# Mutating an antibody Fv against a thiamine biosynthesis protein

The most distinctive residue of the site was the target's last glycine, the second of a pair ending its C-terminal tail, with only backbone to offer a partner. The target was a thiamine biosynthesis protein from Propionibacterium freudenreichii.

Target sequence: MKVIINGEATQVDADTVAALVSQRTGRALAPDGTPADGGRLGLAVALNDEVVLRRNWHATPLTEGATIEIVTATQGG

Starting Fv: VH: QVQLVQSGAEVKKPGSSVKVSCKASGGLRLNGVFILSWVRQAPGQGLEWMGGIVPILDAANYAQKFQGRVTITADESTSTAYMELSSLRSEDTAVYYCARFRGYSGMDVWGQGTTVTVSS VL: DIQMTQSPSSVSTSVGDRVTITCRASQDISKKLAWYQQKPGKAPKLLIYDASTLQSGVPSRFSGSGSGTDFTLTISTLQPEDFATYYCQQYYSSSPTFGGGTKVDIK

A model of the two together, with the target as the first chain:
């Protein structure tokens, strides 16, 4: 499906926020959105201008033309 | 409308610290997905990025020049971010801005600026 | 840090003129470049992001181009309210940096 990630039209093969995050980070996620390896996941997600908390990523579907904003803990500006 | 409102002007002595506040209001909240950046401008000079924080992650990053002297924090309960600069010297005299940065679209909301004057 | 070199540092010009400002990055920054306008005593105002995308509410006489290391801001027909200082800024790295600024003054 086609979505807009950080202002850029992007073709994705993901149907949930969790799947998208897993693909972009290369990390497997538990159902609550924590990395399966037990480390920290340093990013935050908004879908259609609403924050999607990590515990809700698994249950949050993506739809065609969705607007997704992702920031990481290492970004400064 | 969305705003960043900063604390008032300060006059400081060399060697002291300053803490500038930046409050999000008008529909802008610190529990959103963005970076809050701090940029300063000395009199007659250009813009200089100091650091930023992703408030929802409580994750701050600093320009190498300011590493060790600057601390950036956020308090989501009051929708207020803070920048503290220590060991002040005369060349720290500047206007200090906070600005929202979404990571992909530049700094689209700016505070009004806080003038900090460092003099003996 | 990625150094951003703006030129010219100033330009004297007249209402109605075409103004071109350039910005060069010390390394490839893709299109991760913004342009700001600043008037004396005011905060900067975002004009353009992603090298060429106009911010909402910015007049169409402003345009941006470039990718990689060389970028241009153009004002096609200068208006009286366009006398200001203009800054480029990269946000390719986690440590964004600004150009030195270009002051656009009345001739």
């Amino acid at each position: 499906m086609k979505v807009i990630i950080n202002g850029e039209a992007t073709q994705v093969d993901a149907d949930t926020v969790a799947a998208l995050v897993s693909q972009r980070t290369g990390r497997a996620l538990a159902p609550d959105g924590t990395p399966a390896d037990g480390g920290r996941l340093g990013l935050a997600v908004a879908l259609n201008d609403e924050v999607v908390l990590r515990r809700n990523w698994h249950a949050t579907p993506l739809t065609e033309g969705a607007t997704i904003e992702i920031v990481t803990a290492t970004q400064g500006g | 409308q969305v705003q960043l409102v900063q604390s008032g002007a300060e006059v400081k002595k060399p060697g002291s610290s300053v803490k500038v506040s930046c409050k999000a209001s008008g529909g802008l909240r610190l529990n959103g997905v963005f970076i809050l950046s701090w940029v300063r401008q000395a009199p007659g000079q250009g813009l200089e990025w100091m650091g930023g924080i992703v408030p929802i992650l409580d994750a701050a990053n600093y320009a190498q020049k300011f590493q060790g002297r600057v601390t950036i924090t956020a308090d989501e309960s009051t929708s207020t971010a803070y920048m503290e600069l220590s060991s002040l010297r005369s060349e720290d005299t500047a206007v200090y801005y906070c600005a929202r940065f979404r990571g992909y679209s530049g700094m689209d909301v700016w505070g009004q600026g806080t003038t900090v004057t460092v003099s003996s | 840090d990625i150094q951003m070199t703006q030129s010219p540092s100033s330009v004297s010009t007249s209402v109605g003129d075409r103004v071109t400002i350039t910005c060069r990055a010390s390394q490839d920054i893709s299109k991760k470049l913004a342009w700001y306008q600043q008037k004396p005593g005011k905060a900067p105002k975002l004009l353009i992001y992603d090298a060429s995308t106009l911010q909402s509410g910015v007049p169409s006489r402003f345009s941006g181009s470039g990718s990689g290391t060389d970028f241009t801001l153009t004002i096609s027909t200068l208006q009286p309210e366009d006398f200001a200082t203009y800054y480029c800024q990269q946000y390719y790295s986690s440590s964004p940096t600004f150009g030195g600024g270009t002051k656009v003054d009345i001739k």

Numbering is sequential along each chain; antibody residues carry VH or VL, and unprefixed residues belong to the target. Initially, CDR-H1 and CDR-H2 covered the strands around A44 and V71, CDR-H3 met E69, and the terminal G76 and G77 reached between VH and VL. Structures and outcomes alike were computed rather than measured, each effect coming from a comparison of predicted interfaces. The reference was the best design so far, beginning with the starting Fv.

1. VH I56F/VL P96L ranked far worse than the reference. VH I56 had rested against V51, and VL P96 against G77. The mutant could not be placed reliably, so crowding by the larger side chains was only a possibility.

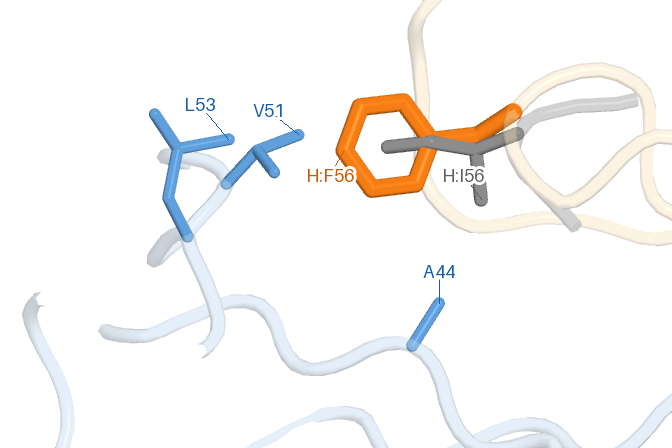
VH I56F near target A44, V51 and L53, with the old side chain gray, the new one orange and target residues blue. Throughout, dashed lines are the polar contacts of just the one model drawn; the text goes by what most predictions agree on, which may be fewer bonds.

2. With VH F101W/Y104E, predicted affinity decreased. The tryptophan kept G77 and reached Q75, but the glutamate replaced a tyrosine hydrogen-bonded to E69, putting like charges together. The VH R102 salt bridge to E69 also disappeared. Repulsion was a plausible cause, though the tryptophan may have contributed.

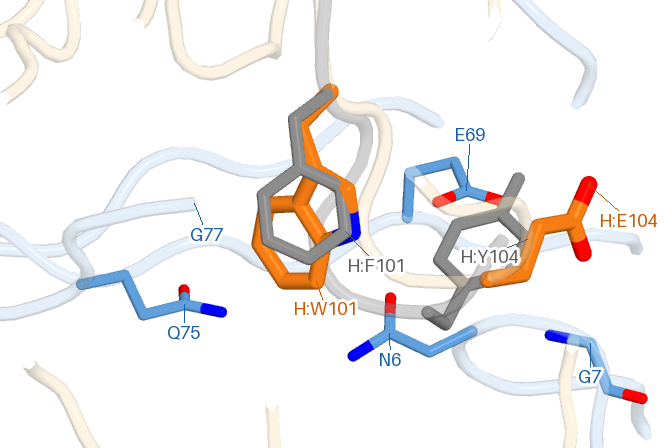
VH F101W/Y104E with target N6, G7, E69, Q75 and G77.

3. VH F101I/G103N improved predicted binding and became the reference. Isoleucine preserved the G77 contact. Where glycine had only grazed Q75, asparagine lay against N6 and hydrogen-bonded to Q75 and the I70 backbone. These additions may have outweighed the loss of the VH R102 salt bridge to E69.

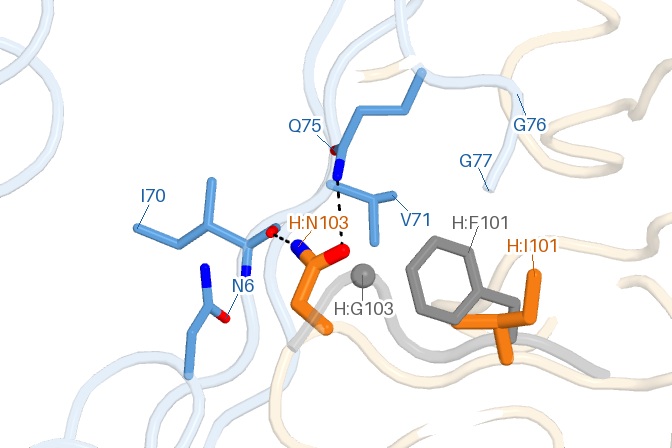
VH F101I/G103N with target N6, I70, Q75 and G77.

4. For VH G52S/L57P, the predicted effect was strongly negative. The glycine had skimmed G76, while the leucine covered L43, A44, T72 and A73. No trustworthy pose emerged to show whether serine crowded the tail or proline distorted CDR-H2.

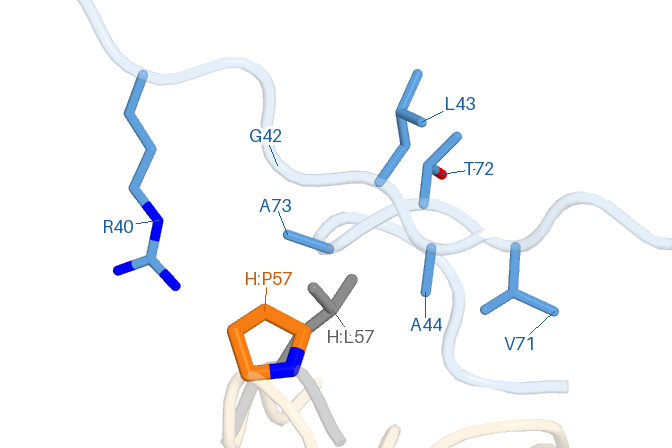
VH L57P laid onto the earlier design's pose, beside target L43, A44, T72 and A73.

5. VH I56V/A59K ranked worse. Valine, one carbon shorter than isoleucine, lost V51 and only brushed A44, while lysine touched A73 as alanine had. Lost hydrophobic contact was the simplest reading, although a charge beside A73 might also have been costly.

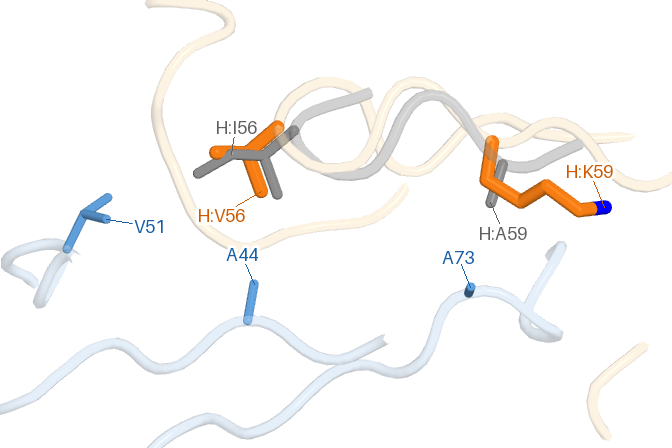
VH I56V/A59K with target A44, V51 and A73.

6. Predicted binding was reduced by VH G52A/VL P96R. Alanine made no stable contact, and arginine exchanged proline's packing against G77 for glancing contacts along the tail. VH S37 and VH W49 both lost their hydrogen bonds to the G76 backbone, suggesting that the added bulk unseated the tail.

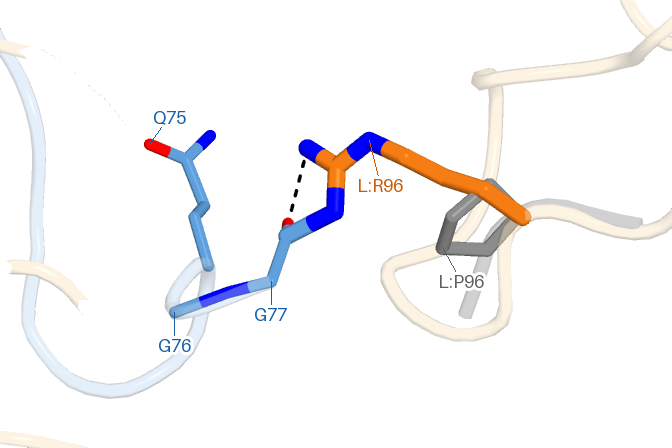
VL P96R with target Q75, G76 and G77.

7. Predicted affinity increased with VH I35V/Y104S, and both mutations were carried forward. Valine retained isoleucine's contacts from Q75 to G77. The tyrosine had by now been touching only N6; serine kept that contact and added side-chain and backbone hydrogen bonds to E69. A small hydroxyl residue probably fitted this strand more easily.

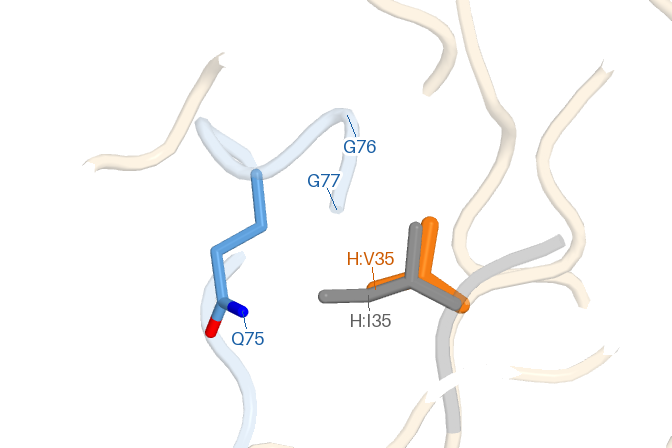
VH I35V with target Q75, G76 and G77.

8. VH V35S/VL S94Y sharply reduced predicted binding. The new serine gave up valine's hold on the tail. Tyrosine still touched Q75 but lacked the backbone hydrogen bonds of VL S94 to G76 and G77, and VH S37 and VH W49 also released G76. Either lost packing or added bulk could have dislodged the tail.

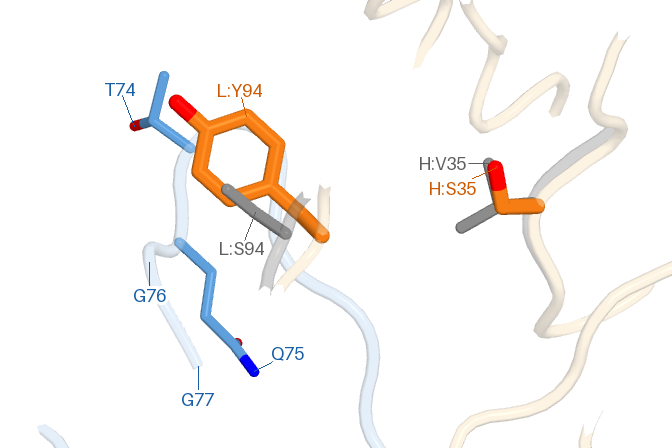
VH V35S/VL S94Y with target T74, Q75, G76 and G77.

9. VL S94D/P96S ranked better and became the reference. Aspartate kept the backbone bonds to both glycines and added packing and a hydrogen bond with T74, whose hydroxyl suits a carboxylate. Serine touched G77 as proline had. The tail seemed to settle differently: G76 gained a backbone bond with VH G52, and G77 met VH W49 instead of VH V35.

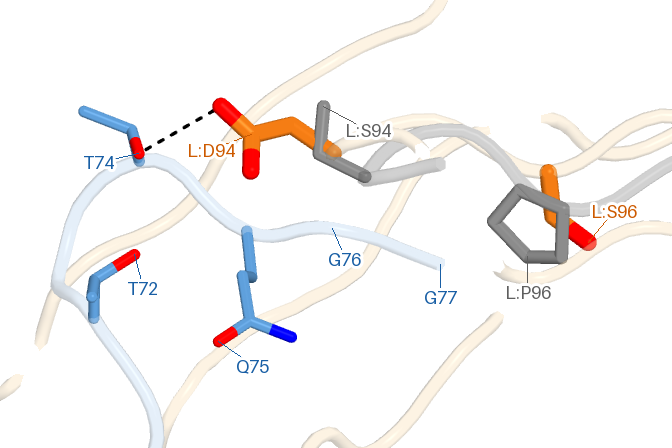
VL S94D/P96S with target T74, Q75, G76 and G77.

10. The predicted effect of VH N103L/VL D94S was negative. Leucine gained contact with V71 but could not reproduce asparagine's hydrogen bonds to Q75 and the I70 backbone. Reverting to serine removed the T74 interactions. Extra hydrophobic contact apparently did not repay these polar losses.

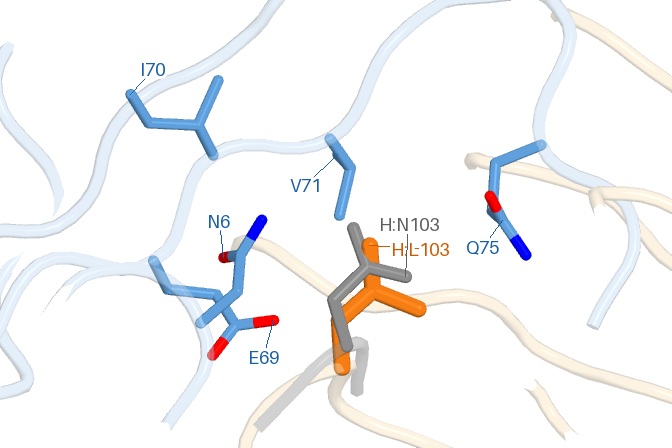
VH N103L with target N6, E69, I70, V71 and Q75.

11. Predicted affinity decreased greatly with VH L57F/N61Q. Phenylalanine kept all of leucine's partners and added G42. Glutamine stayed against the tail but lost asparagine's hydrogen bonds to the backbone of A73, T74 and Q75. Its extra methylene probably misplaced the amide, though a cost from the ring could not be excluded.

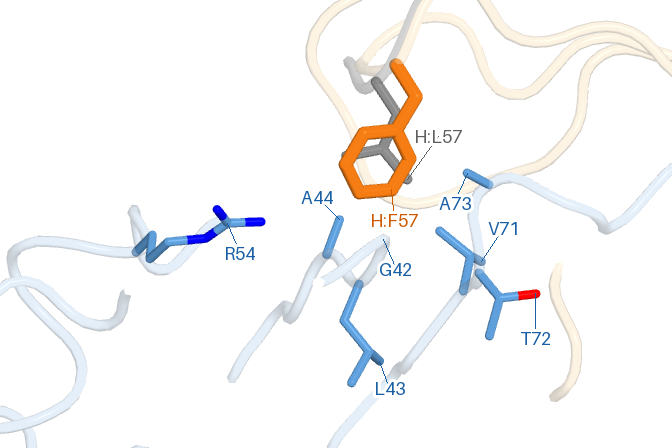
VH L57F with target G42, L43, A44, T72 and A73.

12. VH N103L/S104H ranked worse. Histidine preserved serine's hydrogen bonds to E69 and also leaned on that residue, while leucine again traded the I70 and Q75 bonds for V71 contact. The repeated loss implicated the leucine, although it was never tested alone.

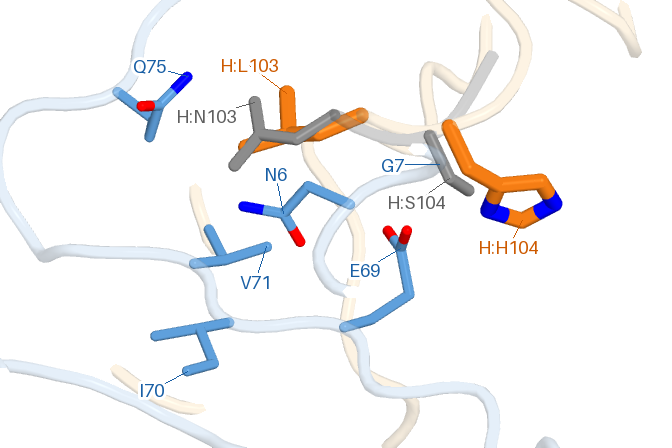
VH N103L/S104H with target N6, E69, I70, V71 and Q75.

13. VH A59I/S104I had a large negative predicted effect. VH I59 still touched A73, but VH I104 lay against E69 without serine's hydrogen bonds, probably a poor environment for a carboxylate. Contacts with V51, T72 and Q75 were lost elsewhere, and new VH R102 salt bridges to D49 and E69 did not compensate.

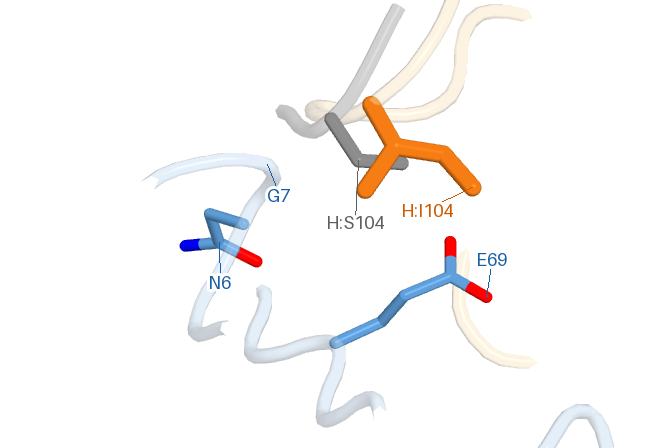
VH S104I with target N6, G7 and E69.

14. With VH S37D/N103Q, predicted binding was reduced. Aspartate lost serine's hydrogen bond to the G76 backbone and scarcely met the tail, and the VH G52 bond to G76 also went. Glutamine kept N6 and E69 but missed I70 and Q75, suggesting that the amide's reach mattered here too.

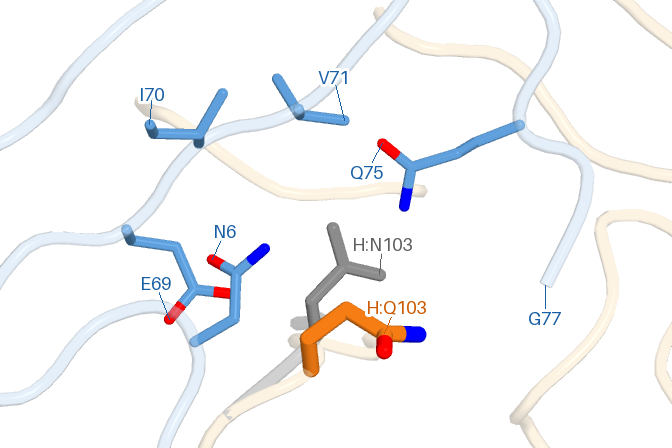
VH N103Q with target N6, E69, I70 and Q75.

15. VH F34D/I101Y ranked far worse. Aspartate lost phenylalanine's marginal contact with V71, while tyrosine touched G77 as isoleucine had. VH V33, VH V35 and VH W49 lost V51, Q75 and G77 respectively, despite new polar contacts elsewhere. The aspartate may have disturbed CDR-H1, or the ring may have crowded the tail.

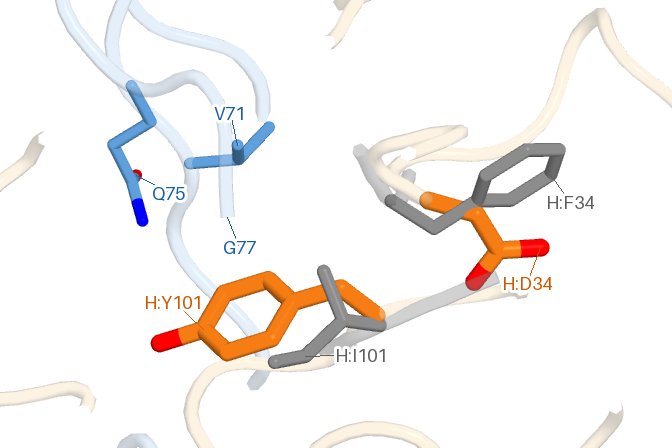
VH F34D/I101Y with target V71, Q75 and G77.

The best design was mutant 9, which carried VH I35V/F101I/G103N/Y104S and VL S94D/P96S. It ranked far better than the starting Fv, and its interface was predicted with confidence.

Final Fv: VH: QVQLVQSGAEVKKPGSSVKVSCKASGGLRLNGVFVLSWVRQAPGQGLEWMGGIVPILDAANYAQKFQGRVTITADESTSTAYMELSSLRSEDTAVYYCARIRNSSGMDVWGQGTTVTVSS VL: DIQMTQSPSSVSTSVGDRVTITCRASQDISKKLAWYQQKPGKAPKLLIYDASTLQSGVPSRFSGSGSGTDFTLTISTLQPEDFATYYCQQYYSDSSTFGGGTKVDIK

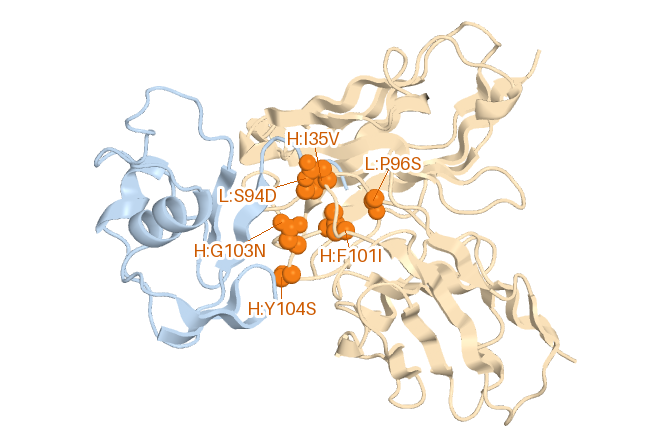
The whole final complex, with the target pale blue, the Fv pale orange and side chains that differ from the start as orange spheres.

The predictions favored a binder that held the target's tail by its backbone, using the VH S37 hydroxyl, the VH W49 indole, the short VH N61 amide and the main chains of VH G52 and VL D94, whose side chain also reached T74. Modestly sized VH V35, VH I101 and VL S96 lined the tail. Near E69 and I70, they favored short hydrogen-bonding residues, VH N103 and VH S104. Aliphatic VH V33, VH I56, VH L57 and VH A59 covered the hydrophobic surface around A44, V51, V71 and A73.

Because mutations came in pairs, these individual preferences remained inferences. The predictions disfavored added bulk around the terminal glycines, longer amides at VH 61 and VH 103, acids at VH 34, VH 37 and VH 104, and aliphatic replacements at VH 103 and VH 104. Salt bridges from VH R102 were no substitute for well-placed hydrogen bonds, as every mutant that gained one ranked worse.